Editing a nanobody against an OmpH family protein

The target is an OmpH family outer membrane protein from Bacteroidota.

Target sequence: MKKLLKVALVALCFLSVGNFAKAQSKIGYINFDGLIGQMPEAKTVKSQLDIYSKQFTDQLAAMQTELQNKGQEFQKTQASMTDAVRSAKQAELQDIQKRMQDYNTNAQQKFEEKSNELIKPLSDKAHTAVEAVAKEKGYTYVVNSAQTQFIVAPVTDDLMEAVKAKLGIK

Starting nanobody: QVKLEESGGGLVQAGGSLRLSCAASGSTFLIDNTGWFRQAPGKEREFVADIDRLFGTTYYADSVKGRFTIYRDNYKNTVYLQMNSLKPEDTAVYYCNAYISALDEDYWGQGTQVTVSS

Structure prediction before any mutation:
């Protein structure tokens, strides 16, 4: 009676250990941004962002042309200026540069916000596909290789082709 | 304007590795693509690799596929070229390039020398 209980208890411990024995992590990787860029919807998102960003790129290009023109004129005429006029023209050039830097920062922020809005449906779909492939192939973690350069990464752990197949991308 | 500063060049033995960096400053929102070209003595400048701003799509010259990897850090406005399994024929001055479609202009860094000894 006591020997049978000991054997049953040891058998239960082995079954419990087996049920918990997935201790090793398996790490996959994928260029997630590259995956999104290959989705059919990415062409529409790019077109919408090109239209949205044109207001910013046109204005920055105009400001860059203004700065270039005024800078060239300053170089031609600075030797004939009084000190007061020269200082005022230098301040004008610095002000244009400052306004361009501020506008560039604002444009980057607004573009990022709009990009995140338009990409989110694609990103969610891609994320779901990566999760499904990771589960099917036993990967615990998947790293976005667009943001990380691996020193060593086995080619067999690149999930790109499997995830593209899951999404029906050729 | 856009300014590009390369770093990471040097002397390395064949089979070795180097990582080049290209830091962009100025009106960086205008940049559509950043990439790398190289020029060996007495030869024309040739394309090496490129990455686009929006989706990070990468393009490689056939001669470097599988050995070189281009990638970016958007937070630092920096593009990297990881060069592995280097060969003596990879010896060249490597130039960072930024293309701005709104101006139809290319901007270039000053170049960084990569020398691969046999």
């Amino acid at each position: 009676m006591k020997k049978l209980l000991k054997v049953a208890l040891v058998a239960l411990c082995f079954l419990s250990v087996g049920n918990f024995a997935k201790a090793q992590s398996k790490i996959g990787y994928i260029n997630f941004d590259g995956l999104i860029g290959q989705m059919p919807e990415a062409k529409t998102v790019k077109s919408q962002l090109d239209i949205y960003s044109k207001q910013f790129t046109d204005q920055l290009a105009a400001m860059q042309t203004e700065l270039q023109n005024k800078g060239q004129e300053f170089q031609k005429t600075q030797a004939s200026m009084t000190d007061a006029v020269r200082s005022a023209k230098q301040a004008e050039l610095q002000d244009i540069q400052k306004r361009m830097q501020d506008y560039n920062t604002n444009a980057q922020q607004k573009f990022e916000e709009k990009s995140n809005e338009l990409i989110k449906p694609l990103s969610d779909k891609a994320h779901t596909a990566v999760e499904a492939v990771a589960k099917e192939k036993g990967y615990t973690y998947v790293v976005n290789s667009a943001q990380t350069q691996f020193i060593v990464a086995p080619v067999t752990d690149d999930l790109m082709e499997a995830v593209k197949a899951k999404l029906g991308i050729k | 304007q856009v300014k590009l500063e390369e770093s990471g060049g040097g002397l390395v033995q064949a089979g070795g590795s180097l990582r080049l960096s290209c830091a962009a400053s100025g009106s960086t929102f205008l940049i559509d693509n950043t990439g790398w070209f190289r020029q060996a003595p007495g030869k024309e400048r040739e394309f090496v690799a490129d990455i686009d701003r929006l989706f990070g799509t990468t393009y490689y010259a056939d001669s470097v596929k599988g050995r070189f990897t281009i990638y970016r850090d958007n937070y630092k406005n920096t593009v990297y070229l990881q060069m592995n399994s280097l060969k003596p024929e990879d010896t060249a001055v490597y130039y960072c390039n930024a293309y701005i479609s709104a101006l139809d202009e290319d901007y270039w860094g000053q170049g960084t020398q990569v020398t691969v000894s046999s």

Every structure and every effect on binding described here is a computational prediction, not a measurement.

1. Q: With the starting nanobody as the baseline, how would you describe the impact of G26K+G56S on binding?

A: Negative, by prediction, so the baseline stands. Before the edits, G26 in CDR1 only grazes target N104, and G56 in CDR2 has no consistent partner. Afterward, the nanobody cannot be placed reliably on the target. Either glycine may allow a backbone shape that its loop needs, but that is only an inference.

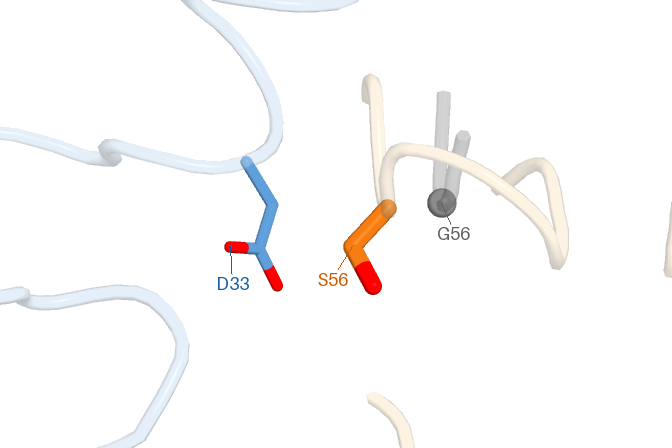
The G56S edit near target D33, with the old residue in gray, the new side chain in orange and the target residue in blue. In every panel, a dashed line is a polar contact in that particular model; some don't hold up in repeat predictions, and the text doesn't count them.

2. Q: I need a binder at least as good as the baseline. Does F29Y+A102S clear that bar?

A: Yes, and its predicted binding is far better. F29 in CDR1 lies against target F56, T57, L60, A107, Q108 and F111, with a backbone hydrogen bond to N104. Y29 hydrogen-bonds to target N104 and gathers its packing around N104, A107, Q108 and F111. Binder S27 also replaces T28 as a hydrogen-bond partner of target N104. In CDR3, A102 brushes target T57, while S102 lightly reaches D50, S53 and K54 as well. An aromatic ring with a polar tip plausibly suits the partly polar site around residue 29, though this pair cannot tell us which edit deserves the credit. Both enter the baseline.

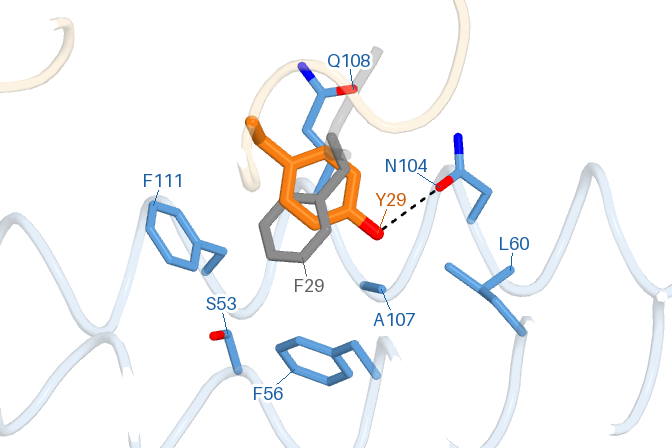
The F29Y edit among target F56, L60, N104, A107, Q108 and F111.

3. Q: What is your best estimate: does L54F strengthen, weaken or preserve binding?

A: It weakens binding greatly, by this estimate. L54 in CDR2 nestles against target L49 and I119. F54 keeps L49 but trades I119 for F111, and binder F55 gains a backbone-to-backbone hydrogen bond with target G34. Since leucine and phenylalanine are both hydrophobic, the likely problem is shape: the larger, flat ring may not fit where leucine does. L54 stays.

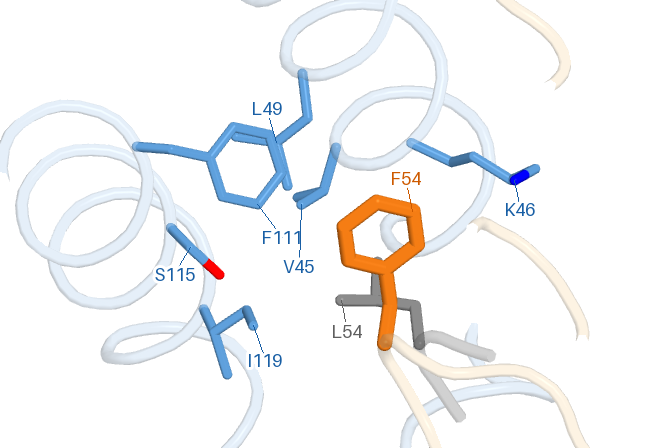
The L54F edit beside target L49, F111 and I119.

4. Q: Does L30Y impair binding to the target?

A: Yes, predicted binding is severely impaired. L30 in CDR1 rests on target T57, whereas Y30 spreads across S53, F56 and T57. That broader contact does not explain the loss. Perhaps the bulky ring crowds the neighboring binder Y29. The baseline keeps L30.

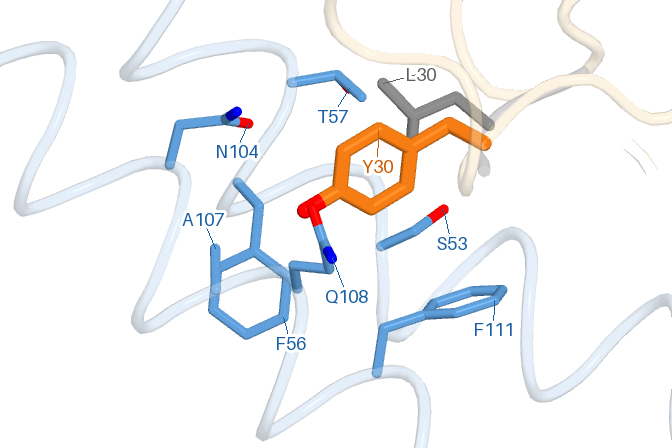
The L30Y edit beside target S53, F56 and T57.

5. Q: How would you describe the impact of L103A on binding?

A: Positive, according to the prediction. This CDR3 residue contacts target T57 as either leucine or alanine, but with alanine the adjacent binder S102 settles against target S53. A smaller side chain may let the loop approach the target helix more closely. L103A is carried forward.

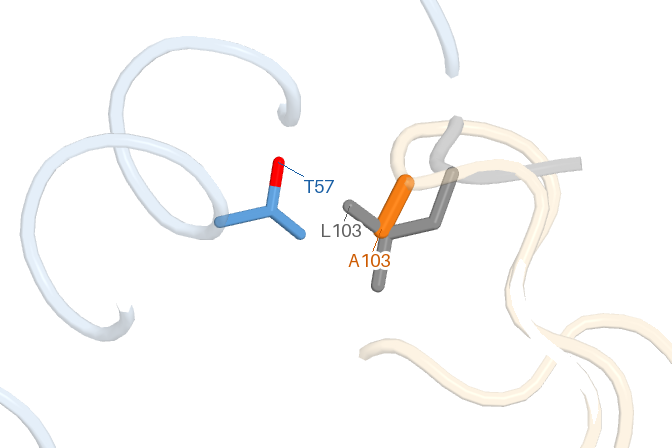
The L103A edit next to target T57.

6. Q: Is D32N+T57L at least as good as the baseline?

A: Yes, it is predicted to surpass it. D32 in CDR1 puts a negative charge near target D50, which is also negative; neutral N32 hydrogen-bonds to it instead. In CDR2, the binder's own T57 has no stable contact, while L57 lies against target G34, G37 and Q38, where the glycines leave room on the helix surface. Relieved repulsion and added packing could each help, and their shares are unknown. Both edits join the baseline.

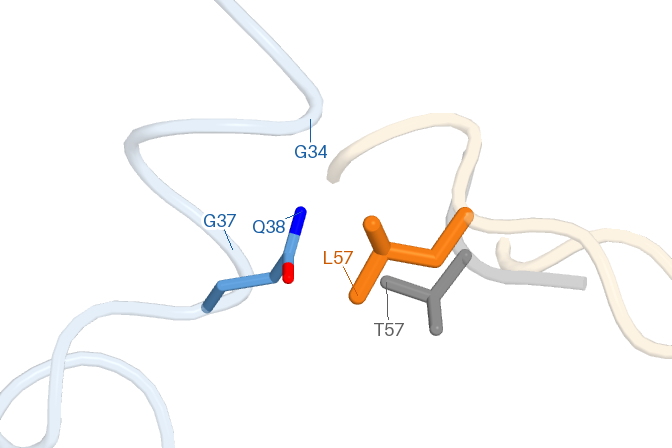
The binder's T57L edit beside target G34, G37 and Q38.

7. Q: Would you expect Y29H+L30M to strengthen, weaken or preserve binding?

A: Weaken it, by this estimate. In CDR1, H29 retains packing with target Q108 but gives up tyrosine's contacts with N104, A107 and F111, including the hydrogen bond. Binder residue 30 shifts from target T57 to F56. The smaller ring probably covers the site less well, although methionine may contribute to the loss. Neither edit is kept.

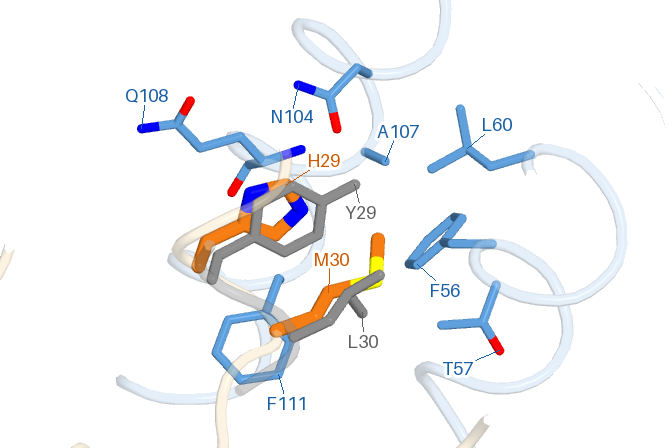
The Y29H+L30M edits among target F56, T57, N104, Q108 and F111.

8. Q: Does Y29N+L54F impair binding?

A: Yes, modelled binding suffers greatly, and the baseline is unchanged. The edits replace both the CDR1 tyrosine that meets target N104, A107, Q108 and F111 and the CDR2 leucine that meets target L49 and I119. No dependable bound arrangement emerges, so the new contacts are unknown. L54F is very damaging alone, which leaves the cost of Y29N unresolved.

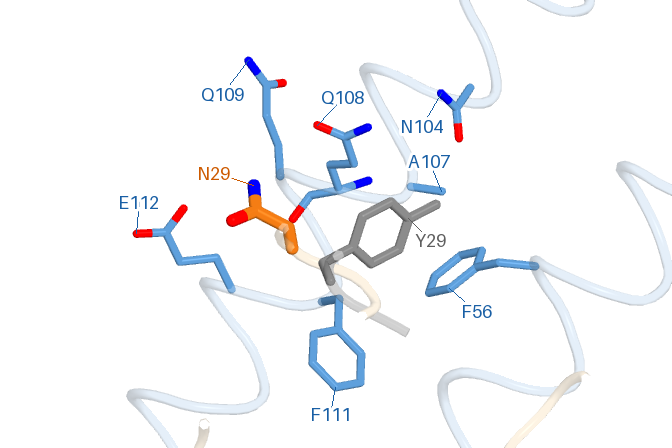
The Y29N edit near target N104, A107, Q108 and F111.

9. Q: What impact does S27M have on binding?

A: Negligible, as far as the prediction can tell. S27 in CDR1 hydrogen-bonds to target N104. M27 instead leans on target L60, and binder Q1 picks up contact with target Q64. The new packing may roughly repay the lost hydrogen bond. With no clear gain, the baseline retains S27.

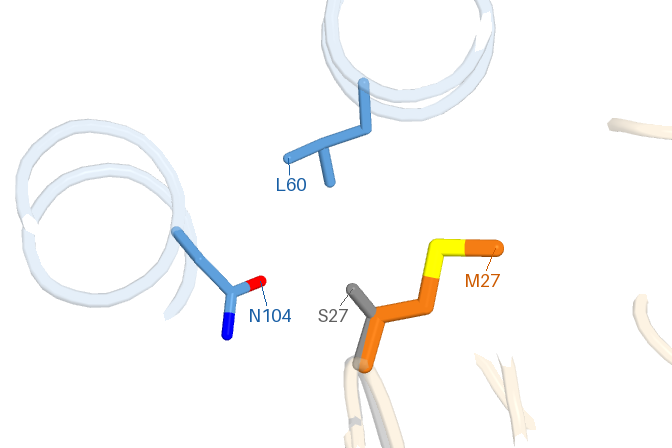
The S27M edit near target L60 and N104.

10. Q: I need to match or beat the baseline. Does Y29L clear that bar?

A: No, its predicted binding falls short. L29 touches target Q108 and forms a backbone hydrogen bond with it, but loses tyrosine's contacts with N104, A107 and F111. Binder L30 also leaves target T57. In CDR3, S102 exchanges its backbone hydrogen bond to target T57 for new hydrogen bonds to S53 and T57 and packing against K54. These gains apparently cannot replace the broad ring and polar tip of tyrosine, so Y29 remains.

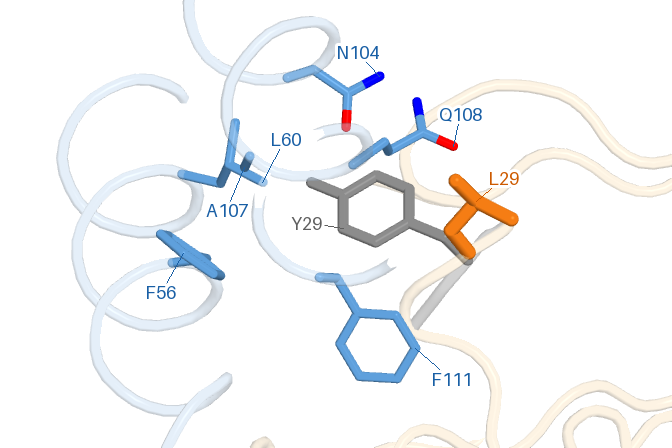
The Y29L edit among target F56, N104, A107, Q108 and F111.

11. Q: Could you estimate whether D52L+L54P strengthens, weakens or preserves binding?

A: It weakens computed binding sharply. In the baseline's CDR2, D52 forms a salt bridge with target K46, and L54 sits against target L49 and I119. The candidate's position on the target is too uncertain to read contacts from. Leucine cannot supply the negative charge, and proline restricts the backbone, so either edit could be responsible. Both are dropped.

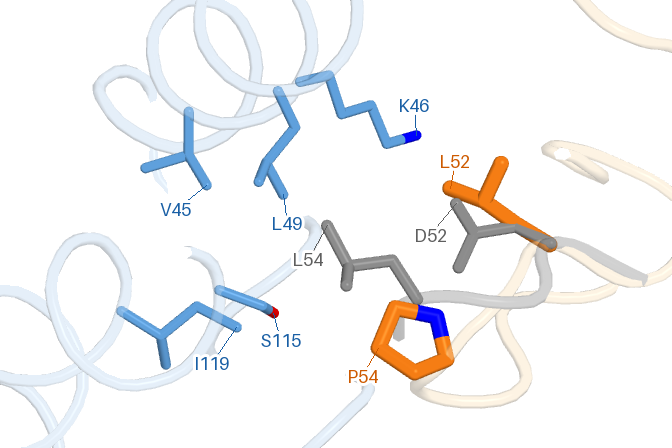
The D52L+L54P edits near target K46, L49 and I119, with the candidate superimposed on the baseline's pose.

12. Q: Does F55V impair binding to the target?

A: Yes, the predicted loss is large. F55 in CDR2 fits among target I36, G37, A42, K46 and I119, while its backbone hydrogen-bonds to that of G34. With valine, no convincing placement is found. Valine is hydrophobic too, but is probably too short to fill the space the ring occupies. F55 stays.

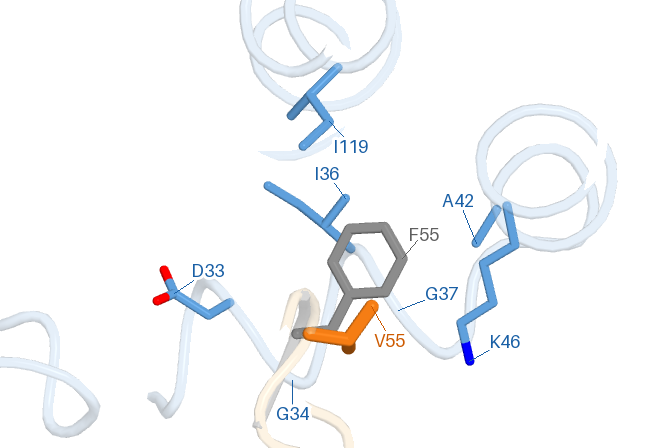
The F55V edit near target I36, G37, A42, K46 and I119, with the candidate overlaid on the baseline's pose.

13. Q: How would you describe the impact of L54M+F55S?

A: Strongly negative, by prediction. In CDR2, M54 meets target G37 and K46 in place of L49 and I119. S55 keeps target G37 and makes a backbone hydrogen bond to Q38, but loses the ring's other contacts. Binder N32 also loses its bond to target D50, and binder L57 leaves target G34 and G37. This suggests that disturbing the hydrophobic pair unseats other parts of the interface. The baseline stands.

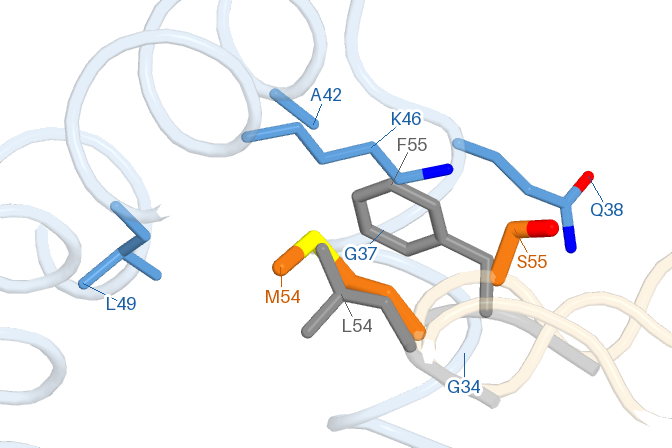
The L54M+F55S edits near target G37, Q38, K46 and L49, with the baseline binder superimposed on the candidate's pose.

14. Q: Does L54D+S101T at least match the baseline?

A: No, it is expected to bind less well. D54 in CDR2 swaps packing with target L49 and I119 for a salt bridge to K46. In CDR3, S101 hydrogen-bonds to target D50, whereas T101 only rests against it. Binder R53 gains contact with target F111, but binder L57 loses target Q38, and binder S102 loses its backbone bond to target T57. The new charge pair seems insufficient to offset these losses, and neither edit is kept.

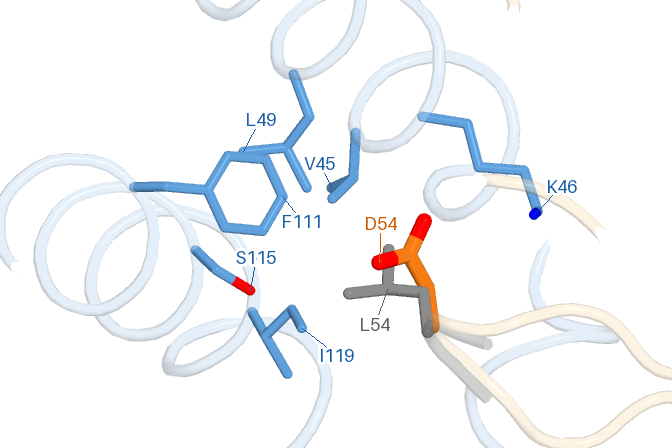
The L54D edit beside target K46, L49, F111 and I119.

15. Q: What is your estimate for S27P+L30K: stronger, weaker or unchanged binding?

A: Much weaker, by this estimate. In CDR1, P27 lacks serine's hydrogen bond to target N104 and merely skims L60 and N104. K30 touches target T57, as leucine does. Binder Y29 shifts some packing from target N104 to F56, and binder S102 loses its packing with target S53 and backbone bond to T57. Since S27M gives up the same serine hydrogen bond at no clear cost, proline's rigidity or lysine's charge is the likelier cause. The candidate is set aside.

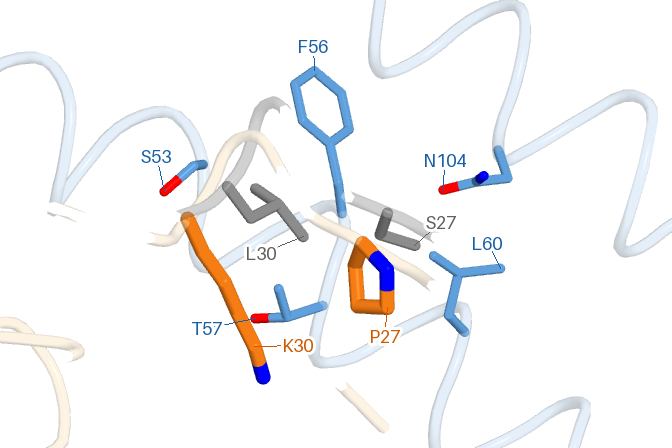
The S27P+L30K edits near target F56, T57, L60 and N104.

16. Q: Does L54M+F55V impair binding?

A: Yes, predicted binding drops steeply, and the baseline holds. The original CDR2 pair covers target I36, G37, A42, K46, L49 and I119, while the candidate yields no trustworthy complex. Keeping both residues hydrophobic appears not to be enough. F55V alone is already very harmful, so this says little about methionine.

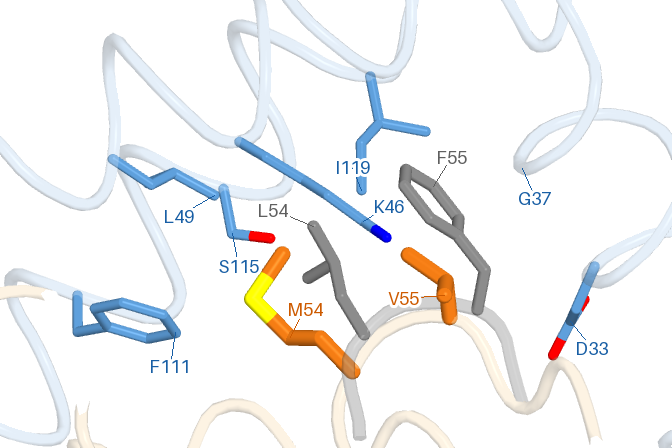
The L54M+F55V edits near target G37, K46, L49 and I119, with the candidate overlaid on the baseline's pose.

The best design overall is candidate 6, which carries F29Y+D32N+T57L+A102S+L103A. It is predicted to bind far better than the starting nanobody, and its interface is modelled with confidence.

Final sequence: QVKLEESGGGLVQAGGSLRLSCAASGSTYLINNTGWFRQAPGKEREFVADIDRLFGLTYYADSVKGRFTIYRDNYKNTVYLQMNSLKPEDTAVYYCNAYISSADEDYWGQGTQVTVSS

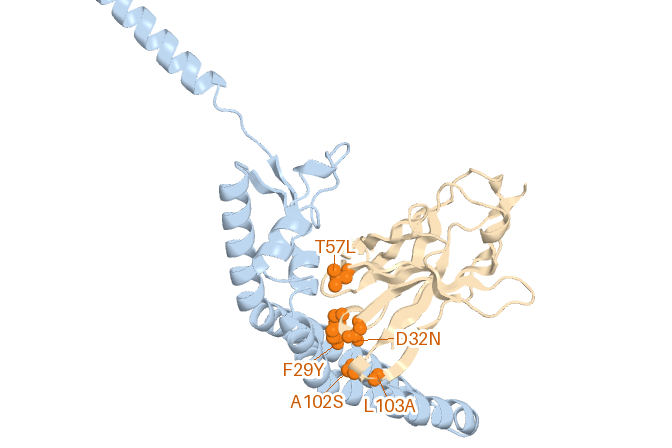
The whole final complex, with the target in pale blue, the binder in pale orange and the side chains that differ from the start as orange spheres.

What does this target want from a binder? In CDR1, the predictions favor tyrosine at 29, against target N104, A107, Q108 and F111, with leucine at 30 and a neutral hydrogen-bonding residue at 32 facing target D50. Position 27 accepts serine or methionine. In CDR2, they favor leucine at 54 and phenylalanine at 55 on the hydrophobic surface around target I36, L49 and I119. The best design flanks these with D52, paired with target K46, and L57, over target G34 and G37. In CDR3, the predictions favor small residues, S101, S102 and A103, along target D50, S53 and T57.

The predictions argue against shrinking the aromatic residues at binder positions 29 and 55, and against adding rings at 30 or 54. Less certainly, because the evidence comes from paired edits, they disfavor a negative charge at 32, charges at 30 or 54, proline at 27 or 54, and replacing the glycines at 26 and 56 together.